The target was a transposase from Thermoprotei, or possibly one domain of it, with the sequence MSKVRIIDGYRRILAVQREYVEELKEYNNLVKKFGFYLKPTHVVSVKGKKYIYHGRYWWKITYVREHGKTKVKWKYVGKDVPRGLPQPPRNPLKGLNYMREGNDVILNLDSFSKFKHIFYGLKLVIKE

The starting design was a 64-residue minibinder with the sequence EENEFPSEDSVEEVPKTAPIVLNGGEGAKPGEVVADVDGMTEDEIMELFDSSDEEFSEAYNARQ

Folding the sequences together gives this model.
């Protein structure tokens, strides 16, 4: 499958996310009191390569006291909003997935087509 | 050289990050992340979780 390397694409992703990340912090300050936390990304590291997935990744938080120490446990519980919680702010990058190399990002050409509007003006390198 | 993207389905069901930050917790199970947070404030604990998954993944990998 053809791939696109976007020079400085990661910096653009961070800039596009800035307002959403601030809204998400406010949302998480609320929902953490019910034992939940919403992460907007997930990172997979394989042999030094980092793949970033934008979406909705819900975690359940449990505080436990074991042998005189306080521990926190986070358990992944899915992509659906837990029952009884308000709707989260919309993640504008939901479905954007890529491999990060420094400030650059590499993604499939099909995926790039869906998000090309956020990368306006950046240098692209297409690899067949 | 082709780089195949890992499946999002595996990400949705089983998290691949098992962070050990500060005092490091051992014995994390699939789908669960455990950290020793003794002496940390609630804000510090949440800042730990607010940090990018990249940081958690790197901390886990550095332990291996």
């Amino acid at each position: 499958m053809s791939k696109v390397r976007i020079i400085d694409g990661y910096r653009r992703i961070l800039a596009v996310q800035r307002e959403y990340v601030e809204e998400l912090k406010e949302y998480n300050n609320l929902v953490k009191k019910f034992g939940f936390y919403l992460k907007p990304t997930h990172v997979v590291s394989v042999k030094g390569k980092k793949y970033i997935y934008h979406g909705r990744y819900w975690w359940k938080i449990t505080y436990v006291r074991e042998h005189g120490k306080t521990k926190v446990k986070w358990k992944y519980v899915g992509k659906d909003v837990p029952r009884g919680l308000p709707q989260p702010p919309r993640n504008p990058l939901k479905g954007l997935n890529y491999m990060r190399e420094g400030n650059d990002v590499i993604l499939n050409l099909d995926s790039f087509s869906k998000f090309k509007h956020i990368f306006y003006g950046l240098k692209l390198v297409i690899k067949e | 050289e082709e780089n195949e993207f890992p499946s999002e389905d595996s990400v949705e069901e089983v998290p691949k990050t098992a962070p050990i930050v500060l005092n490091g917790g051992e014995g994390a199970k699939p789908g669960e992340v455990v950290a020793d947070v003794d002496g940390m404030t609630e804000d510090e604990i949440m800042e730990l979780f607010d940090s990018s998954d990249e940081e958690f993944s790197e901390a886990y990998n550095a332990r291996q």

The target site was made mostly of β-strands, with K32 contributed by a helix. It was rich in lysines, among them K39, K71 and K75, and in aromatic residues such as Y37, Y53, Y57, W59, W74 and Y76. The starting binder was strongly acidic and could not be placed on the target with confidence. All structures and outcomes described here were computed, and none was tested by experiment.

In round 1, the binder with E42D/E54K was predicted to be a stronger hit than the starting design, and it became the current lead. A defined complex emerged, with both positions in the binder's second helix. D42 grazed target K32, while K54 made no lasting contact. These sparse contacts did not explain the gain, and neither substitution could be credited separately.

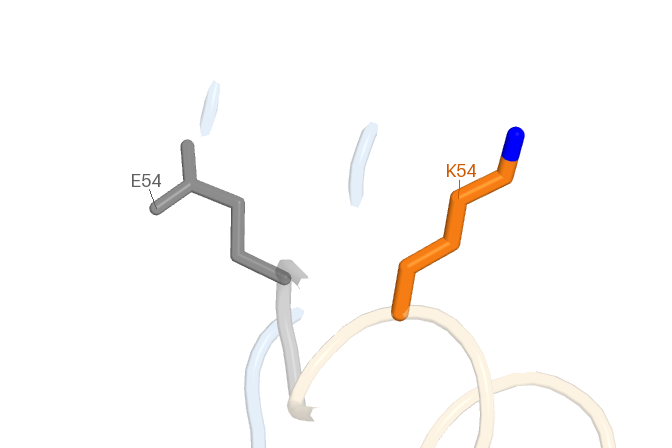
E54K, with the old binder overlaid on the new pose and no target residue near enough to draw; close-ups show old side chains in gray, new ones in orange and target residues in blue. Here and below, any dashes link polar atoms that lie close in one sampled model; the description keeps to bonds found in a majority of the models.

Carrying E55A in round 2, the binder was predicted to bind like the current lead. Neither glutamate nor alanine at this second-helix position engaged the target consistently, although binder D53 switched its salt bridge from target K39 to K50. The glutamate seemed dispensable, but the substitution was not kept.

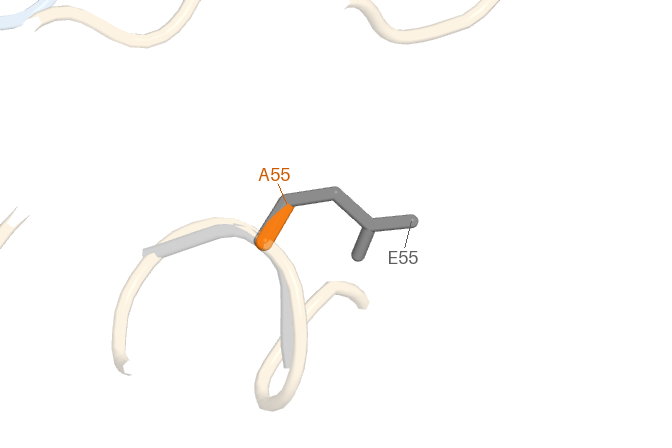
E55A, with no target residue close enough to be drawn.

With D53I/S57T in round 3, the modelled complex appeared less stable than that of the current lead, and its pose became uncertain. In the binder's second helix, D53 had formed a salt bridge with target K39 and rested against V43, while S57 had hydrogen-bonded to the backbone of target V43. Isoleucine cannot form a salt bridge, and threonine keeps the hydroxyl but adds a methyl group beside it. Either change could have been responsible.

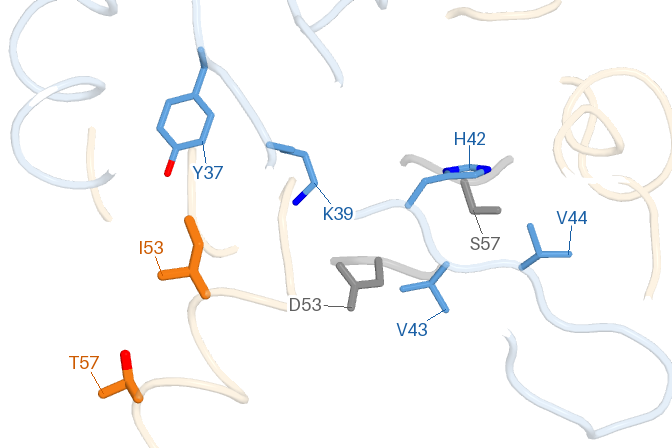
D53I/S57T overlaid on the earlier pose, near target Y37, K39, H42, V43 and V44.

Round 4 introduced K29E/D42E, which left the predicted affinity about the same and was not retained. Binder loop position 29 had no persistent contact with either charge, and position 42 only brushed target K32 with either acid. Binder N3 gained a contact with target K3. Tolerance of the original glutamate hinted that E54K had mattered more in round 1, though the accompanying K29E kept this from being a clean test.

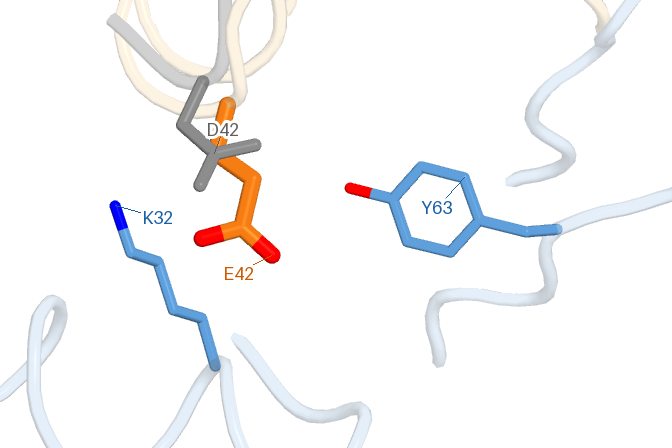
D42E, with target K32 and Y63.

Versus the current lead, M46L in round 5 was predicted to bind about equally well. Methionine in the binder's second helix had lain against target K32 and Y37, whereas the shorter, branched leucine reached only Y37. Hydrophobic contact with the tyrosine apparently sufficed. The lead kept its methionine.

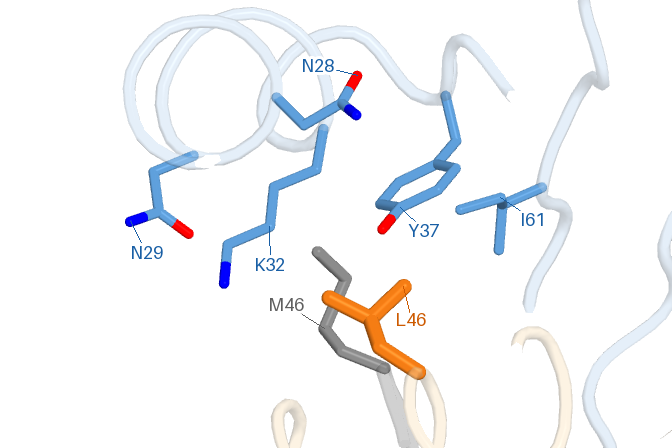
M46L, with target N28, N29, K32, Y37 and I61.

In round 6, the binder with D36S was modelled as a comparable hit and did not replace the current lead. D36, in the binder's second strand, had skimmed target K69, T70 and K71, and serine still skimmed the latter two. A backbone hydrogen bond between binder D38 and target T70 also disappeared. Despite the neighbouring lysines, this negative charge seemed to contribute little.

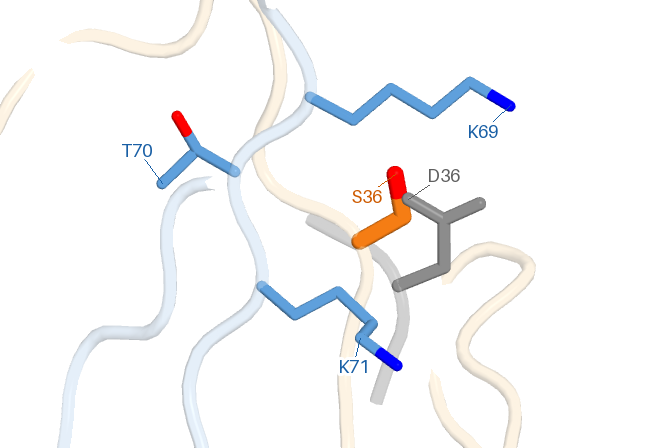
D36S, with target K69, T70 and K71.

Carrying E12R/G31R in round 7, the binder was predicted to bind far worse than the current lead and had no reliable placement. E12, in its first helix, had rested on target S45, and loop residue G31 had lain lightly against target W74, K75 and Y76. Adding arginines may have weakened the attraction to a lysine-rich surface, and replacing glycine may also have restricted the loop. The two effects could not be separated.

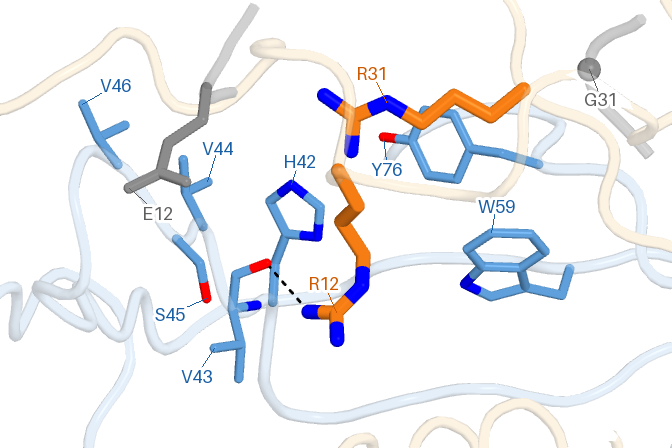
E12R/G31R, with target H42, V43, V44, S45, V46, W59 and Y76.

With F49D/F56Y in round 8, the computed complex appeared less stable than that of the current lead and lost its defined pose. Both phenylalanines projected from the binder's second helix. F49 had nestled among target Y37, K39, W59 and W74, with its backbone hydrogen-bonded to K39, and F56 had met the same tryptophans. Aspartate would put a charge in this largely aromatic patch and tyrosine a hydroxyl, so both were plausible causes.

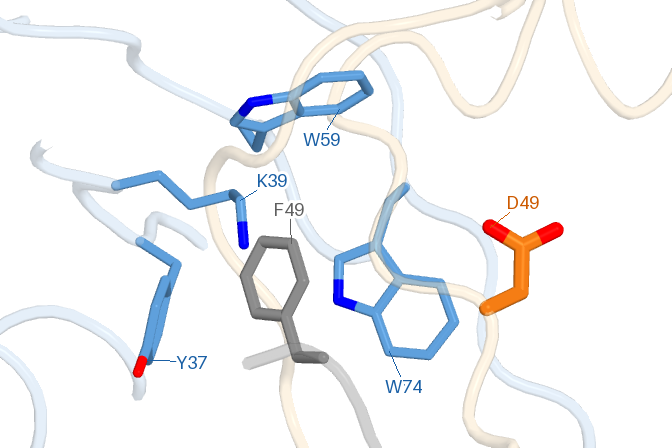
F49D overlaid on the earlier pose, with target Y37, K39, W59 and W74.

Round 9 tested F56Y alone, and it decreased the binder's predicted affinity. The pose was again uncertain. Since tyrosine differs from phenylalanine only by a hydroxyl, the surface at target W59 and W74 may have lacked room or a polar partner for that group. F56Y was thus enough to account for the previous result, leaving the effect of F49D unknown.

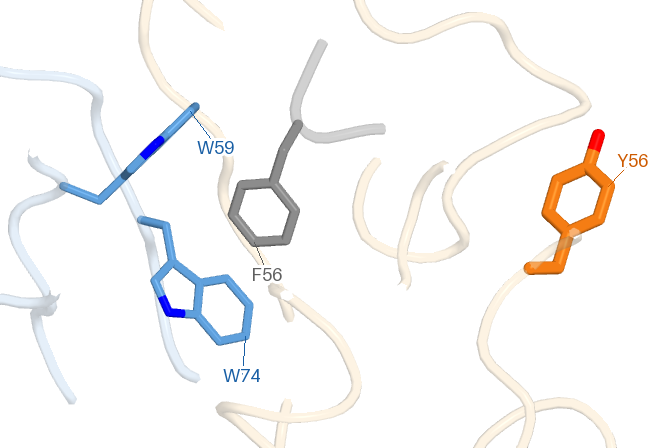
F56Y overlaid on the earlier pose, with target W59 and W74.

Versus the current lead, L48A/N61H in round 10 was predicted to bind far worse, with no dependable pose. Both positions lay in the binder's second helix, where L48 had only grazed target W74 and N61 target H42. Such light contacts did not explain so large a loss. Leucine may have supported the binder's own fold, or histidine may have fitted poorly.

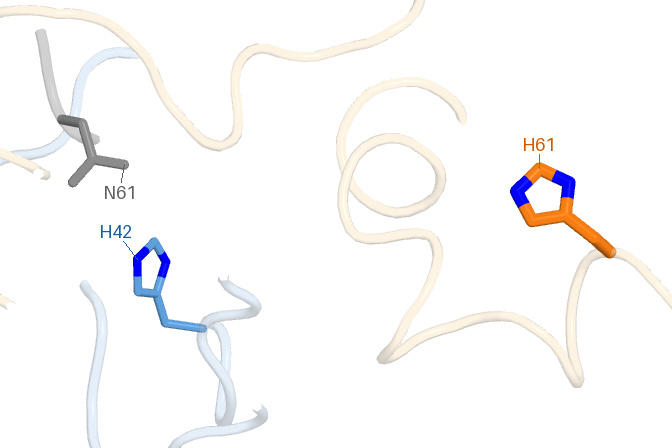
N61H overlaid on the earlier pose, with target H42.

In round 11, the binder with F56M was predicted to be a weaker hit than the current lead and could not be positioned reliably. Methionine is hydrophobic but flexible, and lacks the flat ring that F56 had presented to target W59 and W74. Together with F56Y, this suggested that the position needed both an aromatic shape and a fully nonpolar side chain.

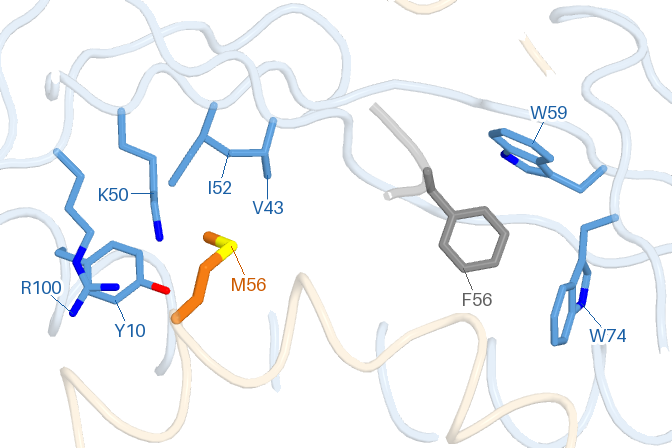
F56M overlaid on the earlier pose, with target residues including V43, K50, W59 and W74.

Carrying P6L/Y60K in round 12, the binder was expected to bind worse than the current lead, and its placement became unclear. Binder loop residue P6 had contacted target V46 and Y51 and made a backbone hydrogen bond to Y53. Y60, in the binder's second helix, had sat against target H42, Y57, W59 and Y76. Leucine would loosen the loop, and lysine would exchange a broad ring for a charged chain. Either could have caused the loss.

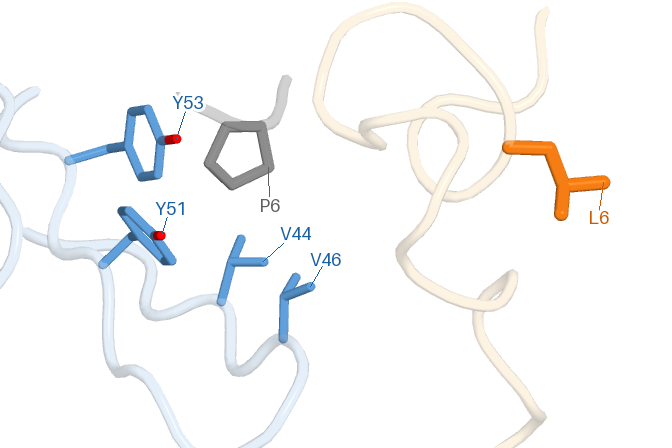
P6L overlaid on the earlier pose, with target V44, V46, Y51 and Y53.

With D42S in round 13, the modelled complex appeared as stable as that of the current lead. Serine formed a hydrogen bond to target K32, which aspartate had only brushed, while binder N3 lost a backbone hydrogen bond to target K3. Position 42 therefore seemed to accept several polar side chains, charged or not. The lead retained D42.

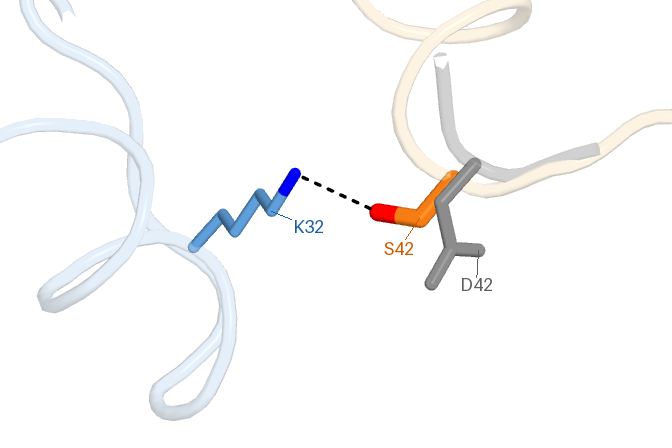
D42S, with target K32.

Round 14 introduced S57V, which greatly decreased the binder's predicted affinity and left no well-defined pose. Valine could not reproduce the serine's hydrogen bond to the backbone of target V43. Like the threonine of round 3, it also branches at the β-carbon, which can crowd a close contact and is unfavorable in a helix. A small, unbranched polar residue seemed to suit this position.

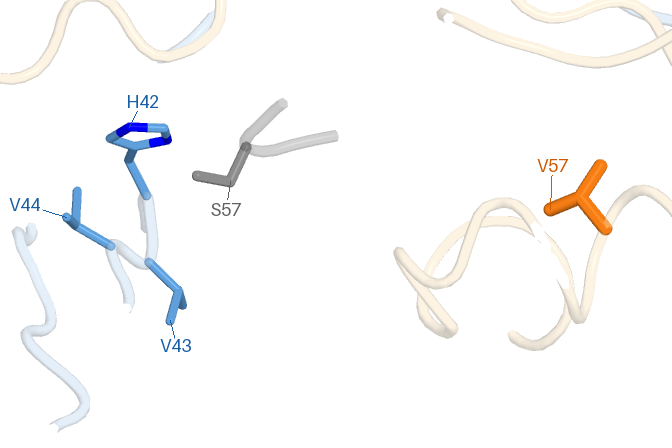
S57V overlaid on the earlier pose, with target H42, V43 and V44.

Versus the current lead, A35L in round 15 was predicted to bind worse, and the pose was uncertain. A35, in the binder's second strand, had paired backbone to backbone with target V72 while lying against W74. Strand pairing holds two chains at close range, so the larger leucine probably had too little room beside the tryptophan.

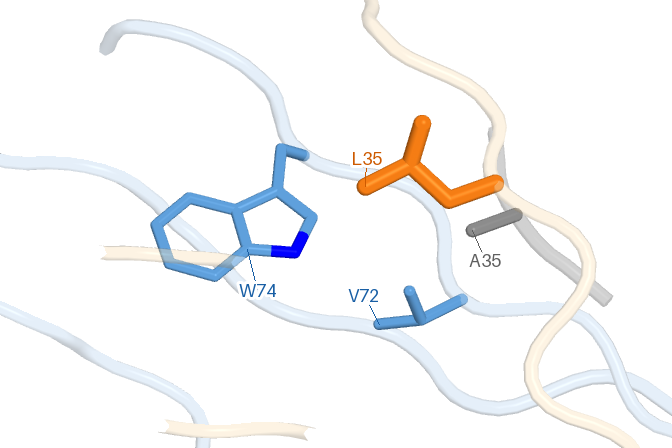
A35L, with target V72 and W74.

In round 16, the binder with P15M was predicted to be a far stronger hit, and it became the current lead. Proline in the binder's first helix had made no sustained target contact, whereas methionine settled against target H42, Y57, W59 and Y76. Its flexible, nonpolar chain was well suited to filling the space among these rings, and removing proline may also have steadied the helix.

The interface rearranged as well. Binder V11 gained contacts with target H42 and Y53, and binder F5 exchanged target L107 for M99. Binder P6 left target V46, and binder N3 lost its backbone bond to target K3. M15 now occupied the patch formerly held by binder Y60, which moved to target V44 and V46. The gain probably reflected this wider repacking along with the methionine's own contacts.

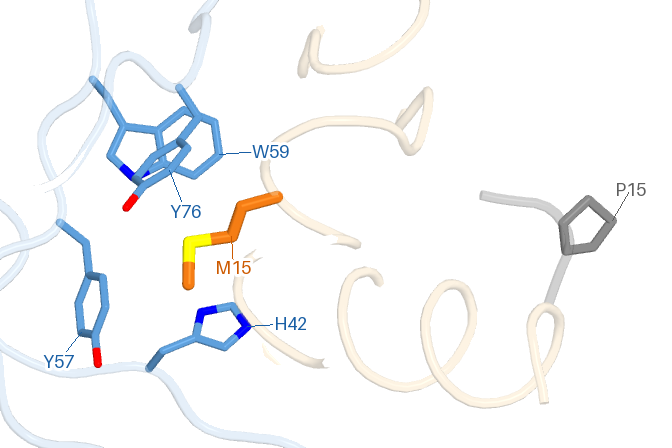
P15M, with the old binder overlaid on the new pose, beside target H42, Y57, W59 and Y76.

Carrying P6R/E8W in round 17, the binder was predicted to bind far worse than the current lead. At binder loop position 6, arginine kept the backbone hydrogen bond to target Y53 but lost proline's contact with Y51. In the first helix, W8 still lay against target Y53 and Y57, but gave up the glutamate's hydrogen bond to Y57 and salt bridge with K79. Elsewhere, binder D42 lost its bonds to target K32 and Y63, and binder F5 shifted from target K3 toward L107 and N108. A new salt bridge between binder E26 and target K71 evidently did not compensate. The loss could not be assigned to either substitution alone.

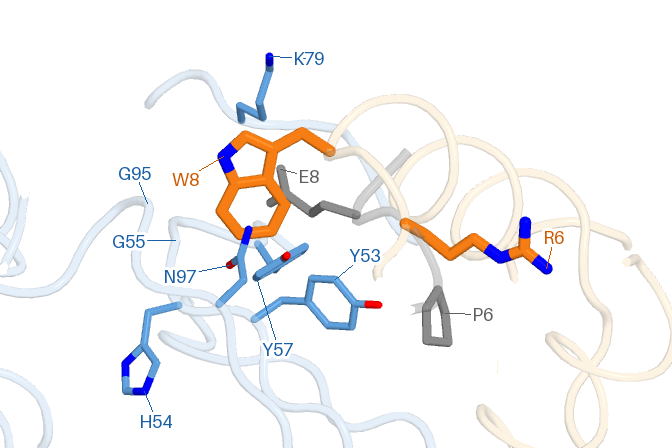
P6R/E8W, with target residues including Y53, H54, Y57, K79 and N97.

The best design was that of round 16, carrying P15M/E42D/E54K. It had a confidently modelled interface and was predicted to bind far better than the starting design. Its sequence was EENEFPSEDSVEEVMKTAPIVLNGGEGAKPGEVVADVDGMTDDEIMELFDSSDKEFSEAYNARQ

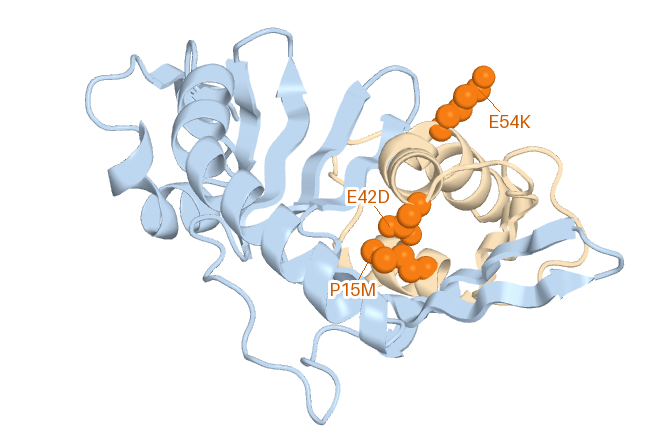
The final complex, with the target in pale blue, the binder in pale orange and side chains that differ from the start as orange spheres.

Overall, the predictions favored a binder that covered the target's aromatic surface with well-fitted nonpolar side chains. The clearest preferences were for methionine at binder position 15, among target H42, Y57, W59 and Y76, and phenylalanine at position 56, against target W59. Binder F49 covered target Y37, W59 and W74, and binder F5 and P6 lay against target Y51, though none of these three was tested alone. Binder V33, A35 and V37 paired through their backbones with target W74, V72 and T70, with a small side chain preferred at position 35.

Polar contacts completed the modelled interface. Binder S57 hydrogen-bonded to the target backbone, at S45 in the final pose, and the acids at binder positions 8 and 12 paired with target K79. Positions 36, 42, 46 and 55 tolerated the substitutions tried in the earlier lead. The predictions argued against tyrosine or methionine at 56, valine at 57 and leucine at 35 and, less directly, against replacing the acids that faced this lysine-rich target at 8 and 12.